# A nanobody on the helical face of an ABM domain

The nanobody in this study covered a largely helical surface of an ABM domain-containing protein from Actinomycetes. A nonpolar patch of leucine, methionine, phenylalanine and proline lay among charged arginines and glutamates, with strand residues at its edge.

Target sequence: MDSHVLVIADVSCSPENAGEFGQVLHEFAAACRAEPGCLSYEVFRSEESPERYVSIERYADAAAFAAHRESGHFREIGLARLMPLTTARDVQMYDPPREVPPAGR

Starting nanobody: EVQLVESGGGQVETGGSLRLSCQASGSTSSIYATAWFRQRPGKEREFVATIYLGSGTVTYGSSVKGRFTISRDNAKSTVYLQMNSLKPEDTAVYYCYALTELSESWGQGTQVTVSS

Computed backbone of the complex, before any changes:
Amino acid sequence: MDSHVLVIADVSCSPENAGEFGQVLHEFAAACRAEPGCLSYEVFRSEESPERYVSIERYADAAAFAAHRESGHFREIGLARLMPLTTARDVQMYDPPREVPPAGR
Amino acid sequence: EVQLVESGGGQVETGGSLRLSCQASGSTSSIYATAWFRQRPGKEREFVATIYLGSGTVTYGSSVKGRFTISRDNAKSTVYLQMNSLKPEDTAVYYCYALTELSESWGQGTQVTVSS
């Protein structure tokens, strides 16, 4: 139950490619959401830096995330189409987040 | 976990060539793809090339296409970047990057300097 994987992908492109990057990223997100083990895939664009995108992704468990990385769309869209448009990439994987307890408790 | 070590950087004149190496150690059988990025002085890191280690499919950034070639030696767990027809704007720190089943790894970078 509490074994899902949280992924935060902070990815930037060059300003001239931001429109194309966003279109390809939305296509990628749709394919990811179709994975049996993908619980959610949400894409956000920075207001201050329109060339910067953040995705917040949840996978059922480590095996589901591994299946995501082995998928055809990860190779064909993620690696073949998004990576070449990328200028910066910071992808962090986490255990499920915990709410910070109230102070003094 | 995978550790990456770049080598082969140095100084070269315009029009020259260099070959960078990225040697992987640790859980190297789990690597799906290896890529090169670079960071020019005062600029953001940018994509250079990638190779998908299953199929050998390669992709290049537009500024290096036709001049750079990415290749691999699986027996040595090493990926190479052959850089030909070098220009002053290729001056950068070159970083190796590996994508594995459950993680991503970056090398510490190697400096390439192209003098005019």
């Amino acid at each position: 139950m509490d074994s899902h994987v949280l992924v935060i992908a902070d990815v930037s492109c060059s300003p001239e490619n931001a429109g194309e990057f966003g279109q390809v990223l939305h296509e990628f997100a749709a394919a990811c959401r179709a994975e049996p083990g993908c619980l959610s895939y949400e894409v956000f664009r920075s207001e201050e830096s329109p060339e910067r995108y953040v995705s917040i992704e949840r996978y059922a468990d480590a095996a589901a995330f591994a299946a995501h990385r082995e998928s055809g769309h990860f190779r064909e869209i993620g690696l073949a189409r998004l990576m070449p448009l990328t200028t910066a990439r910071d992808v962090q994987m986490y255990d499920p987040p915990r709410e910070v307890p109230p102070a003094g408790r | 976990e995978v550790q990456l070590v770049e080598s082969g950087g140095g100084q070269v004149e315009t029009g020259g060539s260099l070959r960078l190496s990225c040697q992987a150690s640790g859980s190297t059988s789990s690597i799906y793809a290896t890529a090169w990025f670079r960071q020019r002085p005062g600029k953001e890191r940018e994509f250079v090339a990638t190779i998908y280690l299953g199929s050998g499919t390669v992709t290049y950034g537009s500024s290096v296409k036709g001049r750079f070639t990415i290749s691999r030696d699986n027996a040595k767990s090493t990926v190479y970047l052959q850089m030909n027809s070098l220009k002053p704007e290729d001056t950068a720190v070159y970083y190796c990057y590996a994508l594995t089943e459950l993680s991503e790894s970056w090398g510490q970078g190697t400096q390439v300097t192209v003098s005019s």

Every structure and every verdict on binding here is a prediction from a modelled interface, not a measurement. Residues are numbered sequentially along each chain, without an antibody numbering scheme.

At the start, the nanobody's framework residues Phe37 and Phe47 rested on the target's Met83, while its three binding loops, CDR1 to CDR3, reached target residues including Arg69, Leu79 and Arg89. A script chose the swaps, all in the nanobody, and each variant was built on and compared with the best design so far.

## 1. Tyr97 to Asn

Swapping Tyr97 in CDR3 for Asn was predicted to diminish binding. The tyrosine had hydrogen-bonded to the target's Arg89, whereas the variant could not be placed reliably on the target. Asparagine can also form hydrogen bonds, but probably lacked the ring's reach and bulk.

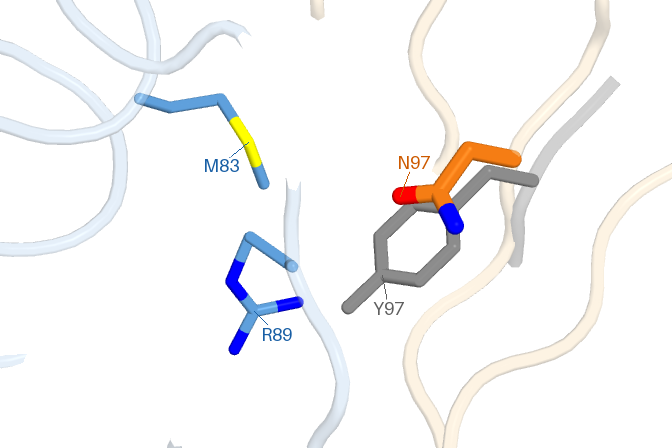
Tyr97 to Asn near the target's Met83 and Arg89, with the old side chain gray, the new one orange and target residues blue. These views use one predicted model apiece and draw its polar contacts as dashes; a bond that most other predictions lack is treated as absent in the text.

## 2. Tyr32 to Lys, Tyr52 to Lys, Ser103 to Met

With Tyr32 (CDR1) and Tyr52 (CDR2) changed to Lys and Ser103 (CDR3) to Met, the variant underperformed in silico. Tyr32 had lain against the target's Arg69 and Glu70, Tyr52 against Arg75 and Leu79, and Ser103 had grazed Arg69 and Met93. No dependable pose emerged. Lysines near arginines may have been unwelcome, but no single swap could be blamed.

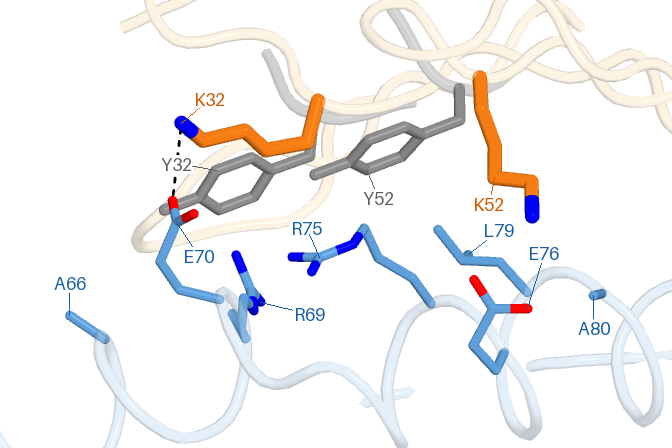
Tyr32 to Lys and Tyr52 to Lys, with the target's Arg69, Glu70, Arg75 and Leu79.

## 3. Tyr52 to Arg

The modelled interface deteriorated when Tyr52 alone became Arg. The variant's placement was uncertain, so its contacts could not be read. Plausibly, a flexible cation was a poor substitute for a ring lying against the target's positive Arg75 and nonpolar Leu79.

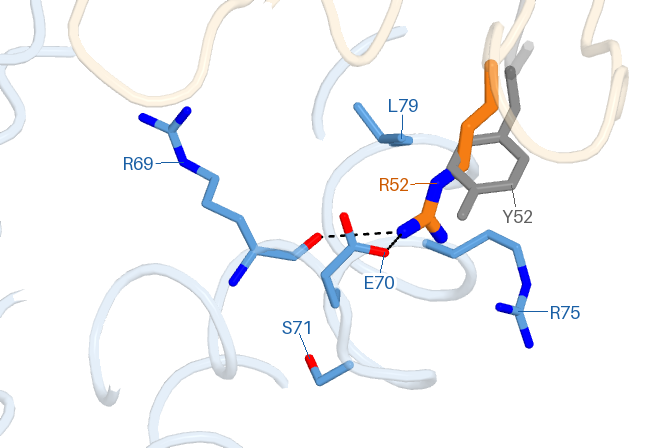
Tyr52 to Arg, with the target's Arg69, Glu70, Arg75 and Leu79.

## 4. Tyr32 to Leu

Changing Tyr32 in CDR1 to Leu was predicted to boost binding greatly. Leucine stayed against the target's Arg69 and Glu70 but gave up the hydrogen bond to Glu70, and the nanobody's Glu101 lost touch with the target's Ala66. These losses did not explain the gain, though a smaller nonpolar group may have fitted the charged residues' carbon stems better. This variant became the best design so far.

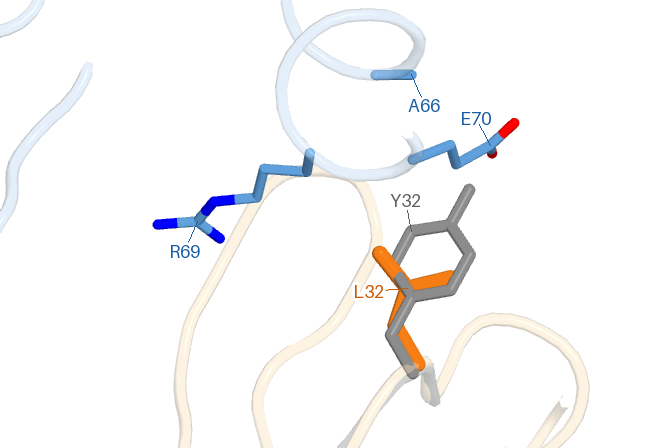
Tyr32 to Leu beside the target's Ala66, Arg69 and Glu70.

## 5. Tyr52 to Lys

Tyr52 to Lys, now made alone on the Leu32 design, underperformed in silico. Lysine still touched the target's Leu79 but no longer met Arg75. Charge repulsion and the loss of a flat packing surface were both plausible causes.

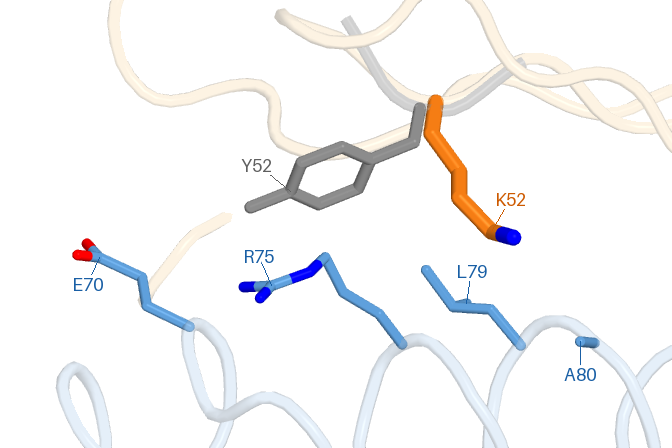
Tyr52 to Lys near the target's Arg75 and Leu79.

## 6. Ser103 to Lys

Replacing Ser103 in CDR3 with Lys left predicted binding about the same. Both residues hydrogen-bonded to the target's Arg69 through their own backbone, which probably made the side chain's identity unimportant. Serine stayed.

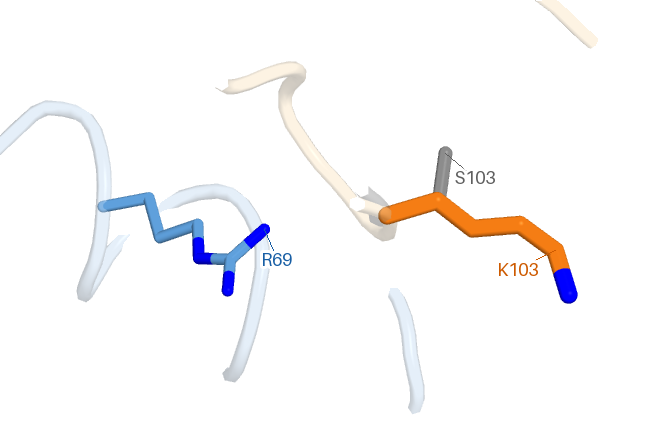
Ser103 to Lys beside the target's Arg69.

## 7. Thr59 to Tyr, Glu101 to Arg, Leu102 to Ile

The modelled interface held level with Thr59 to Tyr in CDR2, plus Glu101 to Arg and Leu102 to Ile in CDR3. Tyr59 lay against the target's Leu79 and Ala80, where threonine had only brushed Ala80 and Pro84. Arg101 touched the target's Ala66 and replaced a like-charge encounter with Glu70 by a salt bridge. Ile102 kept the target's Met93 but lost Ala62 and Ala66. Gains and losses may have cancelled, and none of the swaps was kept.

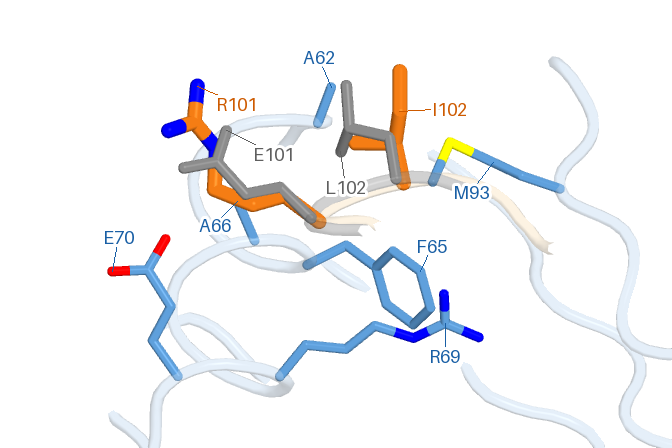
Glu101 to Arg and Leu102 to Ile, with the target's Ala62, Ala66, Glu70 and Met93.

## 8. Tyr52 to Trp

With Trp in place of Tyr52, the variant performed comparably in silico. The larger ring covered the same target residues, Arg75 and Leu79, suggesting that a broad aromatic face suited this spot. Tyrosine was retained.

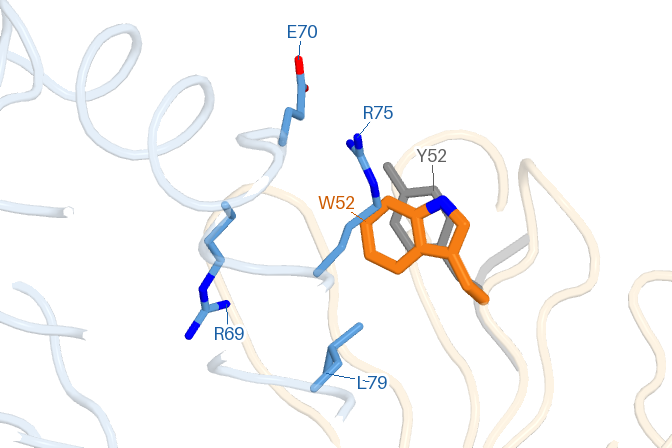
Tyr52 to Trp with the target's Arg75 and Leu79.

## 9. Leu99 to Tyr

Leu99 to Tyr, in CDR3, was predicted to diminish binding sharply. Tyrosine kept leucine's contacts with the target's Arg69 and Phe74, added Leu79 and Met83, and both touched and hydrogen-bonded to Arg89. Meanwhile the nanobody's Leu102 left the target's Met93. The ring may have crowded a space that suited leucine, so that extra contacts came with a poorer fit.

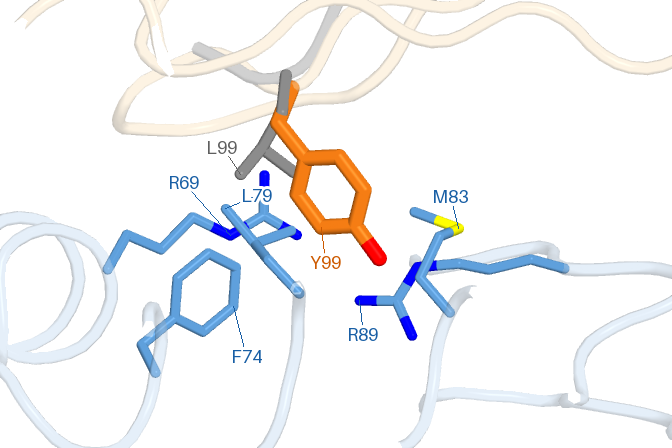
Leu99 to Tyr among the target's Arg69, Phe74, Leu79, Met83 and Arg89.

## 10. Thr59 to Met

When Thr59 in CDR2 became Met, the modelled interface deteriorated. Methionine settled against the target's Ala80, while threonine had lightly touched Ala80 and Pro84. That small change in contacts offered no clear explanation.

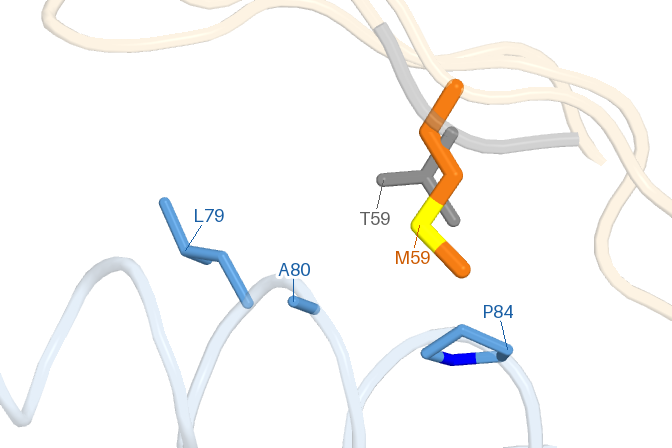
Thr59 to Met near the target's Leu79, Ala80 and Pro84.

## 11. Gly54 to Arg, Thr100 to Gln, Glu104 to Asp

A variant combining Gly54 to Arg in CDR2 with Thr100 to Gln and Glu104 to Asp in CDR3 outperformed the best design so far in silico, and took its place. Position 54 made no lasting target contact before or after. Gln100 only skimmed the target's Arg69, losing threonine's backbone hydrogen bond. The shorter Asp104 kept the salt bridge to the target's Arg89 but gave up Arg69 and Val91.

The nanobody also shifted. Its Phe47 moved from the target's Met83 and Pro84 to Ala80, its Phe37 gained Pro84, its Glu44 hydrogen-bonded to Asn17, and its Leu32 left Glu70. The new seating may have mattered, but no swap could be credited individually.

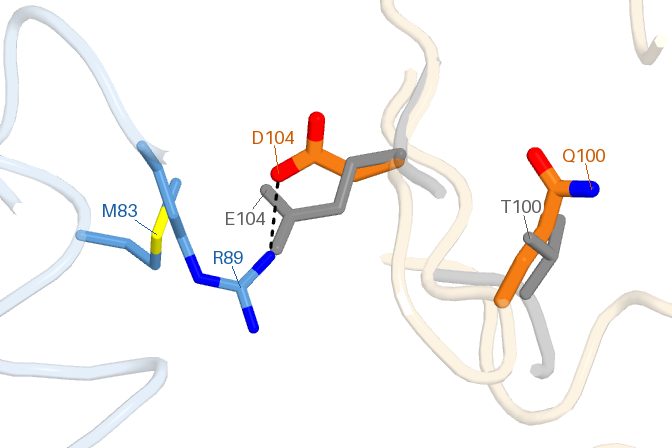
Glu104 to Asp and Thr100 to Gln with the target's Met83 and Arg89, the old binder laid onto the new pose.

## 12. Tyr52 to Ile, Thr57 to Arg, Asp104 to Ser

Tyr52 to Ile and Thr57 to Arg in CDR2, together with Asp104 to Ser, underperformed badly in silico. Tyr52 had been hydrogen-bonding to the backbone of the target's Arg69 and touching Glu70 and Arg75, with Thr57 also against Arg75. The variant had no trustworthy pose. Losing the ring, placing a cation near the target's Arg75 and removing the acidic partner of Arg89 could each have contributed.

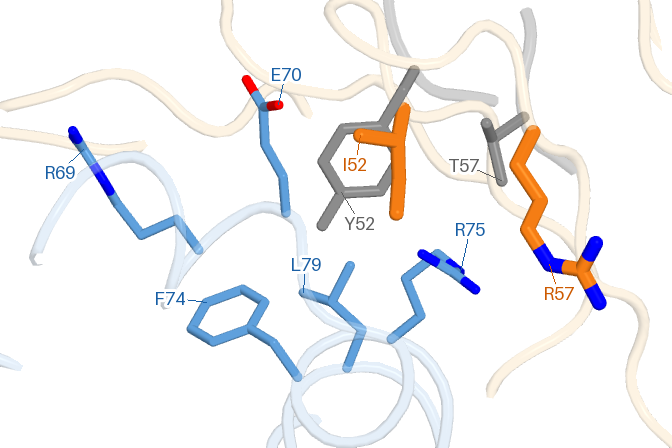
Tyr52 to Ile and Thr57 to Arg near the target's Arg69, Glu70 and Arg75, the variant laid onto the earlier design's pose.

## 13. Tyr52 to Gly

Reducing Tyr52 to Gly was predicted to diminish binding. Glycine held no steady target contact, and the nanobody moved, regaining some older contacts while its Phe37, Glu44 and Phe47 lost the target's Pro84, Asn17 and Ala80, respectively. The tyrosine had apparently helped to hold the newer seating.

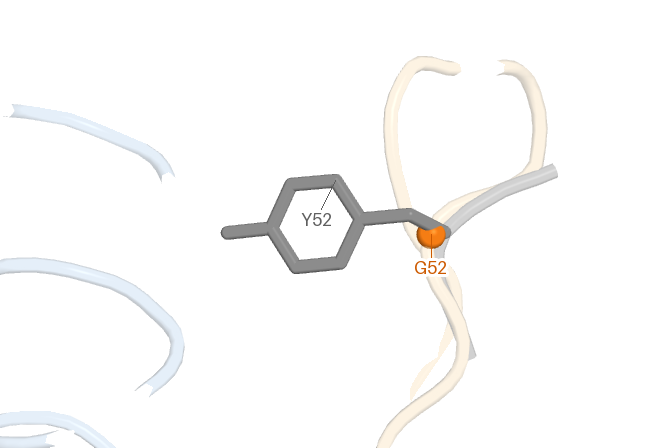
Tyr52 to Gly, the old binder laid onto the new pose, with no target residue close enough to draw.

## 14. Glu101 to Asp

Predicted binding was essentially unchanged by Glu101 to Asp in CDR3. Aspartate kept the backbone hydrogen bond to the target's Arg69 and exchanged packing against it for a salt bridge. Elsewhere the nanobody's Glu44 approached the target's like-charged Glu16, possibly offsetting any benefit. Glutamate remained.

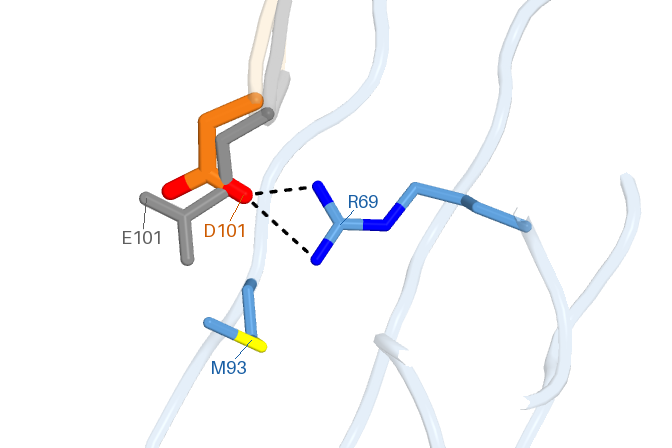
Glu101 to Asp with the target's Arg69 and Met93.

## 15. Gln100 to Asp, Glu101 to Lys, Leu102 to Val

The modelled interface deteriorated after the CDR3 swaps Gln100 to Asp, Glu101 to Lys and Leu102 to Val. Asp100 gained a backbone hydrogen bond to the target's Arg69, while Lys101 left that arginine to touch Ala66 and form a salt bridge with Glu70. Leu102 had nestled against the target's Phe65 and Met93, but valine merely grazed Phe65 and Arg69. The pose shifted too, costing the framework contacts gained in variant 11. Thinner nonpolar packing was one possible cause among several.

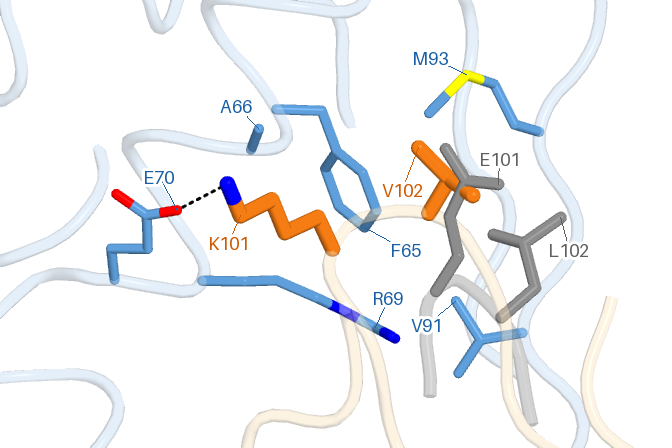
Glu101 to Lys and Leu102 to Val, with the target's Phe65, Arg69, Glu70 and Met93.

## 16. Tyr97 to Trp

Enlarging Tyr97 in CDR3 to Trp gave a variant that underperformed in silico. Tyrosine had rested on the target's Met83, and tryptophan extended to Leu79 and Arg89 as well. However, the nanobody's Glu44 lost the target's Asn17, and its Glu101 lost Arg69. The bulkier ring may have disturbed the fit elsewhere.

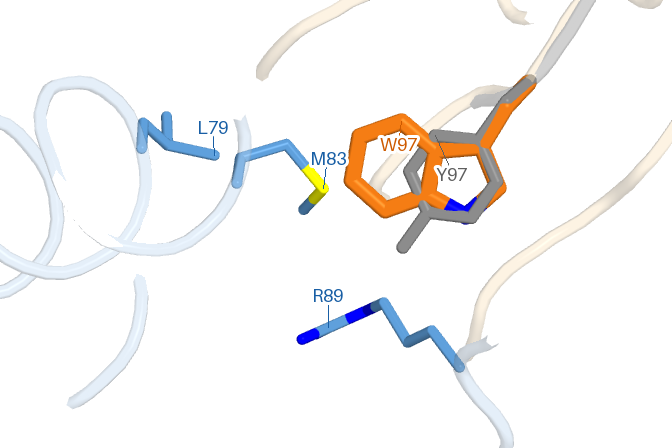
Tyr97 to Trp near the target's Leu79, Met83 and Arg89, the old binder laid onto the new pose.

## 17. Tyr52 to Phe, Thr59 to Ser, Tyr97 to Thr

Together, Tyr52 to Phe, Thr59 to Ser and Tyr97 to Thr were predicted to diminish binding severely. Phe52, lacking a hydroxyl, lost the bond to the backbone of the target's Arg69 and lay on Arg75 and Leu79. Ser59 lost threonine's hydrogen bond to the target's Arg75 and only brushed Pro84, while Thr97 had no stable contact. The nanobody shifted, its Phe47 returning to the target's Met83 and Pro84. The share of each swap remained unknown.

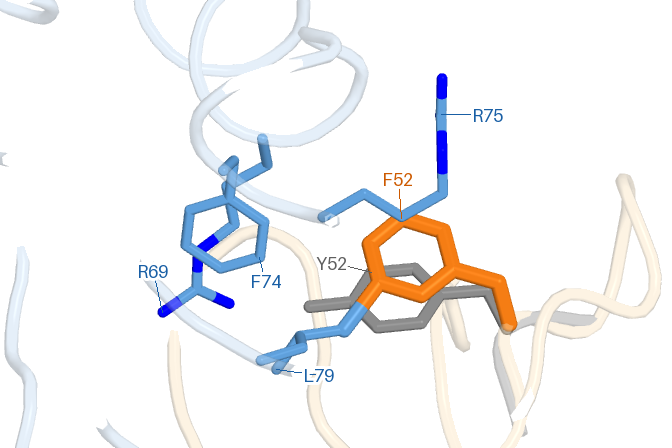
Tyr52 to Phe with the target's Arg69, Arg75 and Leu79, the old binder laid onto the new pose.

## 18. Tyr52 to Leu, Tyr97 to Pro, Leu102 to Gly

With Tyr52 to Leu, Tyr97 to Pro and Leu102 to Gly, the modelled interface deteriorated markedly. No credible pose was found. The swaps removed side chains that had met the target's Arg75, Met83 and Phe65, respectively, and proline and glycine may also have altered the shape of CDR3.

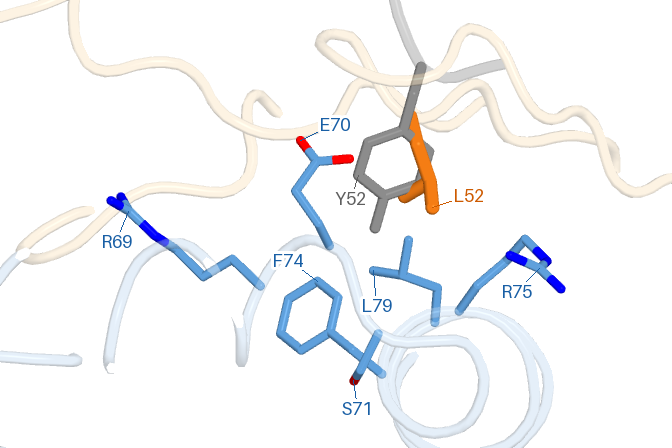
Tyr52 to Leu with the target's Arg69, Glu70, Phe74 and Arg75.

## The resulting design and what the target wants

The best design overall was variant 11, carrying Leu32, Arg54, Gln100 and Asp104. It far outperformed the start in silico, and its interface was predicted with confidence.

Final nanobody: EVQLVESGGGQVETGGSLRLSCQASGSTSSILATAWFRQRPGKEREFVATIYLRSGTVTYGSSVKGRFTISRDNAKSTVYLQMNSLKPEDTAVYYCYALQELSDSWGQGTQVTVSS

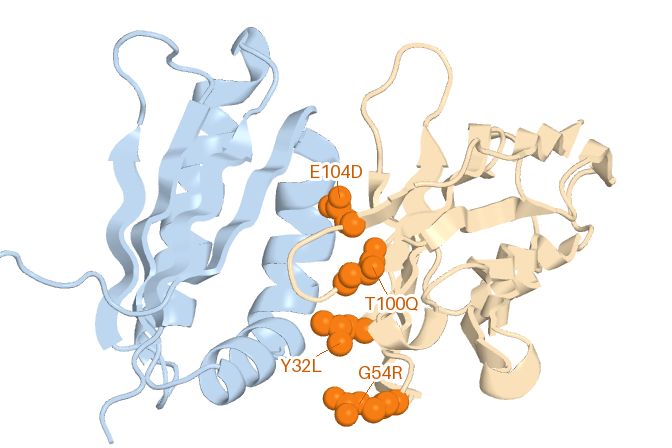
The final complex, with the target pale blue, the nanobody pale orange and side chains that differ from the start as orange spheres.

The predictions favored moderate nonpolar side chains in the nanobody's loops: Leu32 against the target's Arg69, Leu99 against Phe74 and, less directly tested, Leu102 against Phe65 and Met93. They favored a large aromatic at binder position 52 beside the target's Arg75, either tyrosine or, in the earlier pose, tryptophan. At binder position 97, over the target's Met83, tyrosine did better than asparagine or tryptophan.

Both improved designs kept an acid at binder position 104 facing the target's Arg89, and kept Thr59, which finally hydrogen-bonded to Arg75. The nanobody's Phe37, Arg45 and Phe47 covered the target's Ala80, Met83 and Pro84, though they were never varied. Binder positions 101 and 103, which used backbone hydrogen bonds, tolerated some change.

The predictions argued against a cation or glycine at binder position 52, methionine at 59 and larger rings at 97 or 99. On this surface, added contacts and salt bridges did not by themselves improve predicted binding.